The starting design was an antibody Fv, a pair of heavy and light variable domains, directed at the copper binding protein CusF from Alphaproteobacteria.

Target sequence: MKKILPAILLAIATAGASQPAFAHGATQPKHGGIVSMSGETLFELVNAPTGIQLFVVDDDEPVVATAMTAKLSLDAGGKTQNIMLKPAAGNRFDGPVLKLKPGAKLGVLVIDKTSQAHLGTTFIIK

Starting design: VH: QVQLVQSGAEVKKPGASVKVSCKASGYTSTNAISNWVRQAPGQGLEWMGLIADGIPIINYAQKLQGRVTMTTDTSTSTAYMELRSLRSDDTAVYYCARKDSGGRDLYWGQGTLVTVSS VL: DIQMTQSPSSLSASVGDRVTITCKASQNEDISVGWYQQKPGKAPKRLIYSTSKLDSGVPSRFSGSGSGTEFTLTISNLQPEDFATYYCQQNRDFTWTFGQGTKLEIK

Predicted starting complex, target first:
Amino acid sequence: MKKILPAILLAIATAGASQPAFAHGATQPKHGGIVSMSGETLFELVNAPTGIQLFVVDDDEPVVATAMTAKLSLDAGGKTQNIMLKPAAGNRFDGPVLKLKPGAKLGVLVIDKTSQAHLGTTFIIK
Amino acid sequence: QVQLVQSGAEVKKPGASVKVSCKASGYTSTNAISNWVRQAPGQGLEWMGLIADGIPIINYAQKLQGRVTMTTDTSTSTAYMELRSLRSDDTAVYYCARKDSGGRDLYWGQGTLVTVSS
Amino acid sequence: DIQMTQSPSSLSASVGDRVTITCKASQNEDISVGWYQQKPGKAPKRLIYSTSKLDSGVPSRFSGSGSGTEFTLTISNLQPEDFATYYCQQNRDFTWTFGQGTKLEIK
């Protein structure tokens, strides 16, 4: 009884990787952070190893960070920490390294030095 | 036309607390900033702090840290300022000043006289 | 942390005069100044914001200027309704600091 074993050519089928479904919308992060919209203002918060970065776009126009002053408030576990952000290049504001725990509330307030108009939002850390 | 209406005058004893309210009517702003300012009789203006409505941003004058608490009620468009451990030099007219997000106009309440006497 | 020192503390003038009130900041920071008018028994009213910009409805006889540590409010052609107390105010870093005030009285 002679069985002919066909050579099993293991075709590694590249399984068509099902692409993960991404939510499409105007609020996708541009800098790898979390996004919050308040009215016509988009805020993006990046928790970089070098410190917090905040990016602000008002009415689809990046703000001029040096024309503004920005404050961040971290409310975690019933404790509040107030942080003045420093204007950086373009629409970025820089802060210190923060330990952001899930459920923490981060308030943001930005004031235009010339008009005295303000913009703000709240982030909830996941 | 925006109006800010503050709670009525109060007479307090030393060691008590007072809570002043400031209700906005005639607008629909979110994230409004309320500043609190007091004026002792015959004296200048003294800033007490600010609070943003709907954002956890609060900044108190350093002299008042530990004695002052500011809160908001977004559903009634009302800001509150509470001052504890009152002393005679806390006798003043207390004002709220409010500004809308994205707006430029600064609105003032009518003032609330708080008298602290033994 | 910025202190604002106003001068003079008081001043007398006549209708039609031109007066200048000065406010000095304790630090040479990038600050801007507001100017406020207050009449007895009334809340303050902002006249000037961002050093030189007129608030809504404020007459053009009021003007503000300055930079660095020195700021001025100028009132030209004084009117009877201009006799009041005036305060400068800085608003850097989400903090307000008022000067001590200048009382402008009719001569």

Heavy-chain residues carry the prefix H:, light-chain residues carry L:, and unprefixed residues belong to the target. Numbering runs sequentially along each chain. All structures and outcomes here were computed, and none was confirmed by experiment.

The Fv sat across a set of target strands and an adjoining loop. CDR-H2 lay over Gly107 and Leu109, while L:Phe94 of CDR-L3 rested on a neighbouring patch that included Met84 and Ile111. CDR-H1 and CDR-H3 met at His118, and the light chain held the loop from Lys113 to Ser115. Each candidate was made from, and compared with, the best design up to that point, called the parent sequence.

## Candidate 1: L:Ser32Val

L:Ser32, in CDR-L1, only grazed Lys113 and Gln116. Replacing it with valine was predicted to be harmless but brought no gain, so the parent sequence stayed. Valine touched the same two residues just as lightly, which suggests that neither side chain contributed much in this setting.

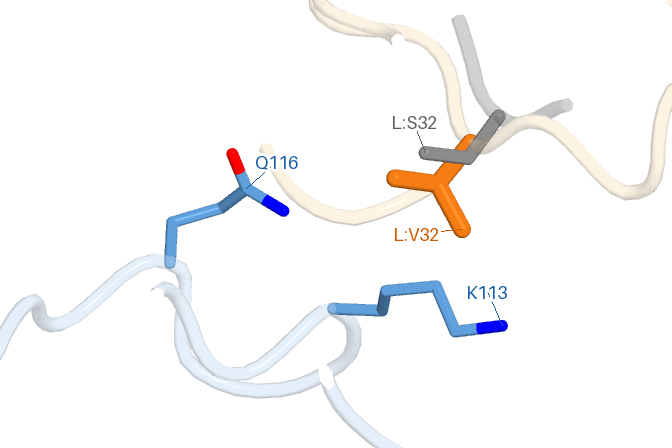
L:Ser32Val is shown beside Lys113 and Gln116, with the old side chain gray, the new one orange and the target's residues blue. The close-ups each come from a single predicted structure, whose polar contacts are dashed; only those that persist from model to model count as bonds in the text.

## Candidate 2: H:Lys99Gln/H:Arg104Asp/L:Phe94Gly

In CDR-H3, H:Lys99 hydrogen-bonded to the backbone of Gln116 and H:Arg104 brushed Ser115. L:Phe94 packed against Thr69, Ala70, Lys71, Met84, Leu109 and Ile111. With all three replaced, predicted binding was weaker, and the candidate was dropped.

H:Gln99 kept the hydrogen bond and added packing on His118, while H:Asp104 made no lasting contact. L:Gly94 retained only a faint touch on Ile111. Uncovering that largely nonpolar patch was the likeliest cost, though the substitutions were not tested separately.

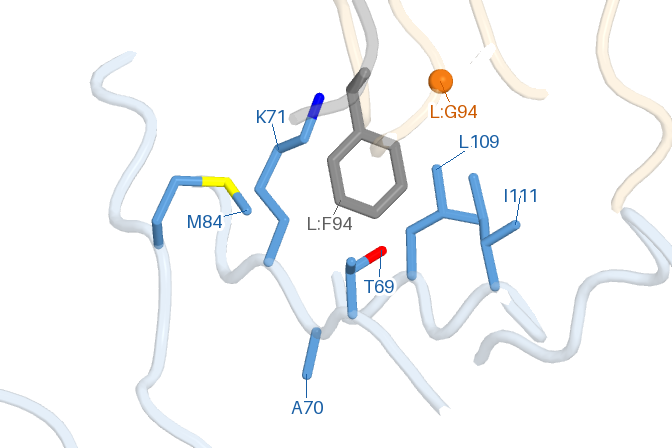
L:Phe94Gly is shown with Thr69, Ala70, Lys71, Met84, Leu109 and Ile111.

## Candidate 3: H:Ile57His/L:Ser32Tyr/L:Phe94Trp

H:Ile57, in CDR-H2, lay against Lys71, Leu72, Ser73, Gly107 and Leu109. It was changed along with the lightly engaged L:Ser32 and the well-packed L:Phe94. The combination was expected to hurt badly and was discarded.

No reliable bound structure emerged, so the new contacts were unknown. Histidine may have been too polar for the surface around Leu109, or the larger light-chain rings may have crowded their sites.

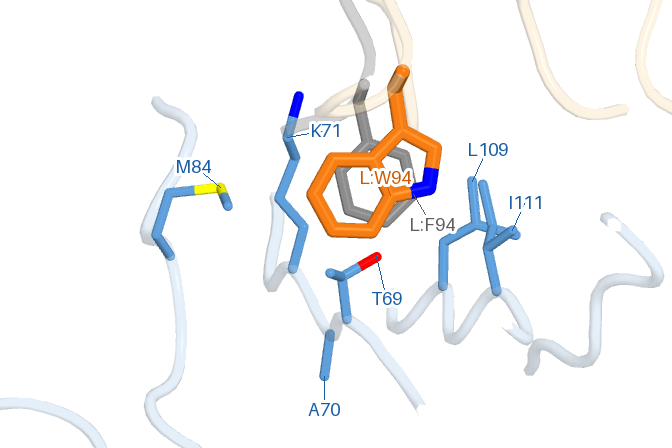
L:Phe94Trp is shown with Thr69, Ala70, Lys71, Met84, Leu109 and Ile111.

## Candidate 4: H:Ala32Arg

H:Ala32, in CDR-H1, made only glancing contact with His118. Arginine here was predicted to be harmful, and alanine was retained. The long, charged side chain still barely reached His118 and no other contact changed, so the contacts did not explain the loss.

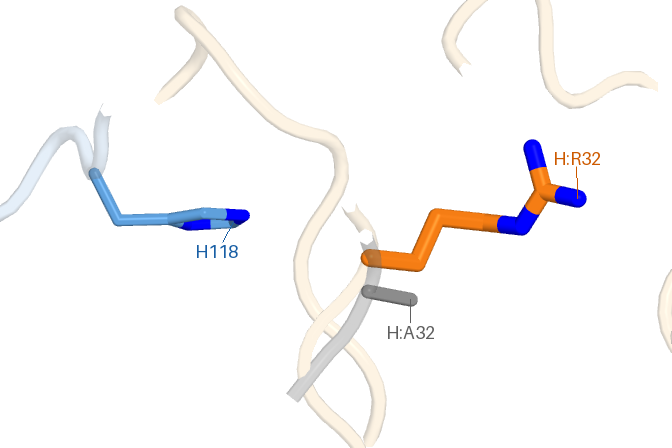
H:Ala32Arg is shown next to His118.

## Candidate 5: L:Phe94Arg

This substitution altered only L:Phe94, the ring covering the patch around Met84, Leu109 and Ile111. Predicted binding became far weaker, and the parent sequence stood.

The complex could no longer be modelled with confidence, and this time a single position was responsible. Arginine probably fitted poorly because it replaced a flat hydrophobic ring with a positive charge, among nonpolar side chains and close to the like-charged Lys71.

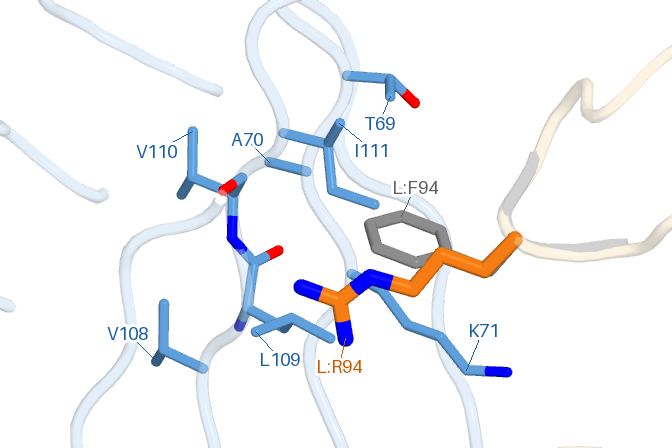
L:Phe94Arg, laid onto the earlier design's pose, is shown with Thr69, Ala70, Lys71, Val108, Leu109, Val110 and Ile111.

## Candidate 6: H:Ile57Lys/L:Ser32Ile/L:Asp93Ala

Here H:Ile57, on the strands around Leu109, was replaced together with L:Ser32, near Lys113, and L:Asp93, which packed against Met84. The set was predicted to be very harmful and was not kept.

There was no dependable structure to inspect. Burying a lysine between Leu109 and Lys71 would plausibly be costly, but the light-chain substitutions could have contributed.

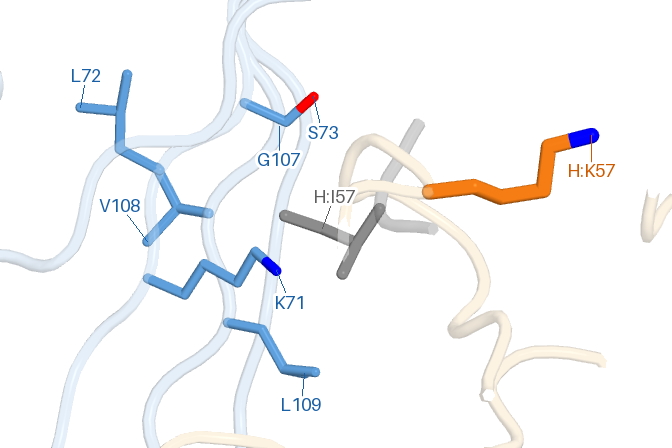
H:Ile57Lys, laid onto the earlier design's pose, is shown with Lys71, Leu72, Ser73, Gly107, Val108 and Leu109.

## Candidate 7: H:Ile57Glu/L:Tyr49Gln/L:Asp93Gly

The framework residue L:Tyr49 leaned on Ser115, L:Asp93 on Met84, and H:Ile57 on the strands bearing Lys71 and Leu109. Changing all three was expected to hurt severely, leaving the parent sequence in place.

The binding mode was again uncertain. Glutamate might in principle pair with Lys71, but three candidates with a polar or charged residue at H:57 had now fared badly. That pointed to a need for hydrophobic packing, although each carried other substitutions.

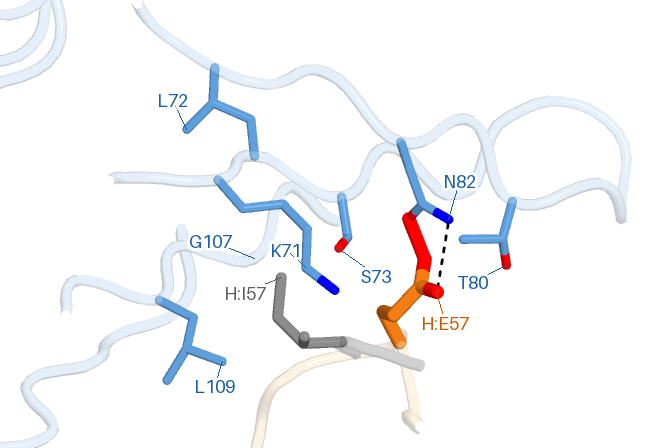
H:Ile57Glu is shown with Lys71, Leu72, Ser73, Thr80, Asn82, Gly107 and Leu109.

## Candidate 8: H:Arg104Pro

H:Arg104, in CDR-H3, had only a marginal contact with Ser115. With proline in its place, predicted binding was much stronger, and this candidate became the parent sequence.

H:Pro104 packed against Gln116, and its neighbours engaged more closely. H:Lys99 gained packing on Gln116 and a hydrogen bond to His118, while H:Ser101 formed a backbone-to-backbone hydrogen bond with His118. A few contacts elsewhere were lost, including hydrogen bonds to Ser38 and Thr122. Because proline restricts the backbone, it may have held CDR-H3 in a shape suited to this stretch of the target.

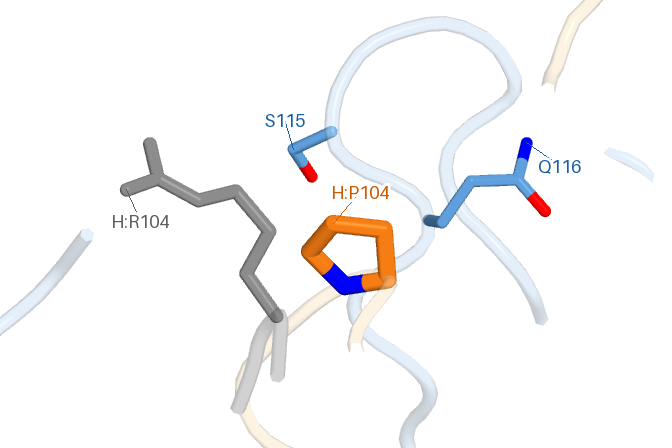
H:Arg104Pro is shown with Ser115 and Gln116.

## Candidate 9: H:Ser101Ile/L:Ser50Ala/L:Phe94Tyr

In the new parent sequence, H:Ser101 both hydrogen-bonded to and packed on His118, and L:Ser50 of CDR-L2 skimmed Lys113 and Gln116. L:Phe94 contacted Lys71, Met84, Leu109 and Ile111. Substituting the three left predicted binding far weaker, and none was carried forward.

No trustworthy complex was obtained. Tyrosine adds only a hydroxyl to phenylalanine, but burying that group without a partner can be expensive. The branched isoleucine could equally have disturbed CDR-H3 beside His118.

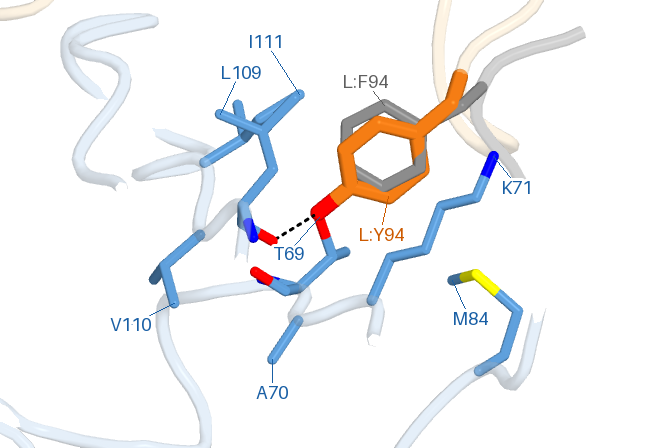
L:Phe94Tyr is shown with Thr69, Ala70, Lys71, Met84, Leu109, Val110 and Ile111.

## Candidate 10: H:Ala32His/H:Pro104Ser/L:Asp93Tyr

H:Ala32 sat at the edge of His118, H:Pro104 packed on Gln116, and L:Asp93 touched Met84. This trio of substitutions was predicted to be highly harmful and was set aside.

The Fv could not be placed on the target with any certainty. Serine would have released the backbone restraint of proline, yet both other positions gained bulky rings, so the cause remained open.

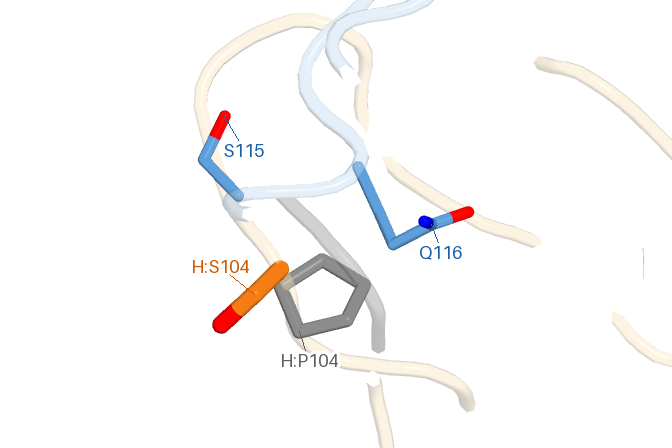
H:Pro104Ser is shown with Ser115 and Gln116.

## Candidate 11: H:Ile57Trp/H:Ser101Gln/H:Gly103Trp

H:Ile57 now packed against Lys71, Gly107, Val108 and Leu109. In CDR-H3, H:Ser101 held His118, and H:Gly103 passed lightly over Ser115, Gln116 and Ala117. Enlarging all three was expected to hurt greatly, so the parent sequence was unchanged.

This candidate also lacked a credible bound structure. Two tryptophans and a glutamine may simply have added more volume than the interface could accommodate.

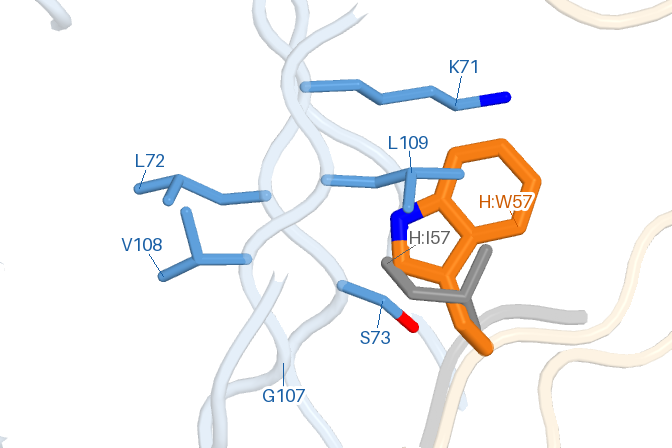
H:Ile57Trp is shown with Lys71, Leu72, Ser73, Gly107, Val108 and Leu109.

## Candidate 12: H:Ile33Leu/H:Ile57Phe/L:Arg92Phe

H:Ile33 of CDR-H1 bridged Leu109 and His118, H:Ile57 covered the surface from Lys71 to Leu109, and L:Arg92 of CDR-L3 had no persistent target contact. Together, the substitutions were expected to help, and all three entered the parent sequence.

H:Leu33 kept the same partners. H:Phe57 spread across Lys71, Leu72, Ser73, Val108 and Leu109, and nearby H:Ile58 and H:Asn59 gained hydrogen bonds to Ser73 and Asn82, respectively. L:Phe92 reached Met84, which L:Phe94 stopped contacting. Broader hydrophobic coverage was the probable benefit, though no one substitution could be credited. At H:57, phenylalanine offered a flat ring that was less polar than histidine and smaller than tryptophan.

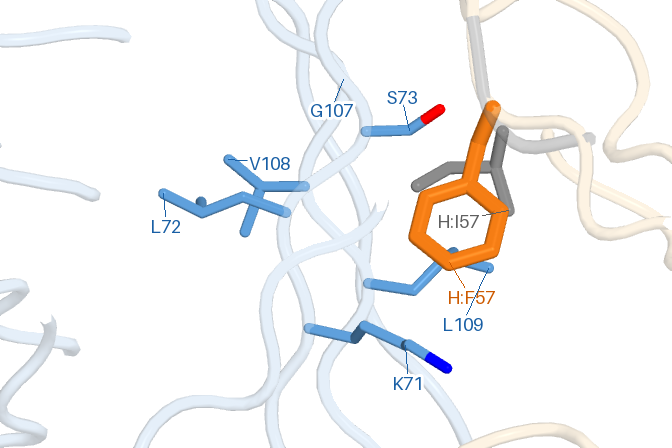
H:Ile57Phe is shown with Lys71, Leu72, Ser73, Gly107, Val108 and Leu109.

## Candidate 13: H:Thr30Leu/H:Pro56Phe/L:Ser32Val

H:Thr30 of CDR-H1 stood clear of the target, H:Pro56 of CDR-H2 packed on Gly107 and Thr122, and L:Ser32 still only grazed Lys113 and Gln116. Predicted binding was stronger after these substitutions, making this the next parent sequence.

H:Phe56 extended over Ser73, Leu74, Asp75 and Lys105, and its backbone hydrogen-bonded to Thr122. L:Val32 now packed on Lys113, while H:Leu30 remained out of contact. H:Pro104 lost its packing on Gln116, suggesting that this contact was dispensable. Since L:Ser32Val alone had been neutral in the starting design, the wider reach of H:Phe56 was a reasonable but unproven explanation.

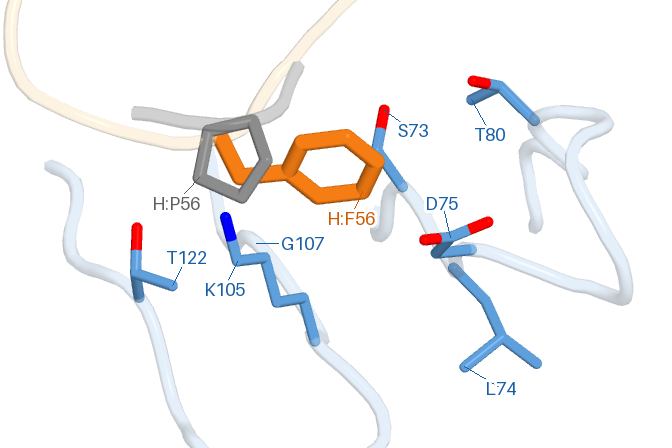
H:Pro56Phe is shown with Ser73, Leu74, Asp75, Thr80, Lys105, Gly107 and Thr122.

## Candidate 14: H:Gly103Leu

H:Gly103 made only fleeting contact with Ser115, Gln116 and Ala117. Leucine left predicted binding about the same and was not adopted. It found no steady partner, and H:Asn31 lost a hydrogen bond to the Gly120 backbone. A hydrophobic side chain apparently offered little without a surface to cover.

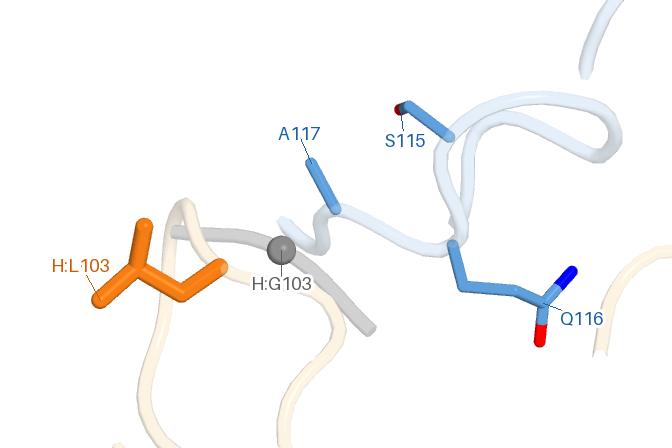
H:Gly103Leu is shown with Ser115, Gln116 and Ala117.

## The final design

Candidate 13 was the best overall, carrying H:Thr30Leu/H:Ile33Leu/H:Pro56Phe/H:Ile57Phe/H:Arg104Pro/L:Ser32Val/L:Arg92Phe. Its interface was modelled with confidence, and its predicted binding was far stronger than that of the starting design.

Final design: VH: QVQLVQSGAEVKKPGASVKVSCKASGYTSLNALSNWVRQAPGQGLEWMGLIADGIFFINYAQKLQGRVTMTTDTSTSTAYMELRSLRSDDTAVYYCARKDSGGPDLYWGQGTLVTVSS VL: DIQMTQSPSSLSASVGDRVTITCKASQNEDIVVGWYQQKPGKAPKRLIYSTSKLDSGVPSRFSGSGSGTEFTLTISNLQPEDFATYYCQQNFDFTWTFGQGTKLEIK

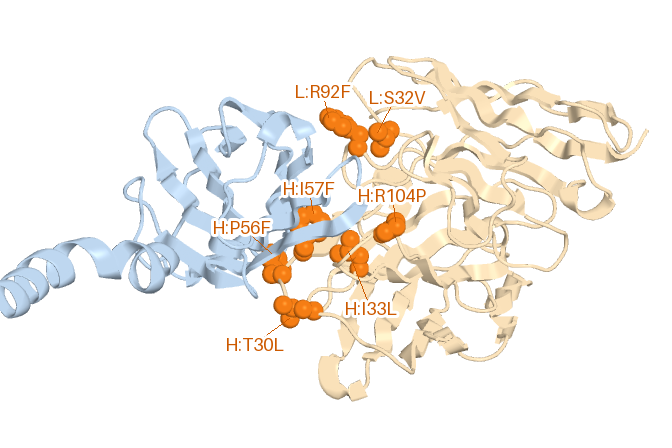
The whole final complex is shown with the target pale blue, the binder pale orange and the side chains that differ from the start as orange spheres.

## What this target wants

The predictions favored hydrophobic side chains lying across the target's strands. L:94 suited phenylalanine, on the patch around Met84, Leu109 and Ile111, and every candidate that replaced it did worse. H:57 accepted isoleucine or phenylalanine beside Lys71 and Leu109, and H:33 accepted isoleucine or leucine between Leu109 and His118. Phenylalanines at H:56 and L:92 widened the covered area, although each arrived with other substitutions.

From Lys113 to His118, the models favored polar contacts. The final design kept the salt bridge from L:Asp30 to Lys113, the hydrogen bond from L:Asn91 to Gln116, and those from H:Asn31, H:Lys99 and H:Ser101 to His118. Proline at H:104 gave the clearest gain of any single substitution, probably by shaping CDR-H3.

The predictions argued most directly against arginine at L:94 or H:32. With less certainty, because they were tried only in combinations, they also disfavored polar, charged or tryptophan side chains at H:57, larger residues at H:101, and replacements for L:Asp93.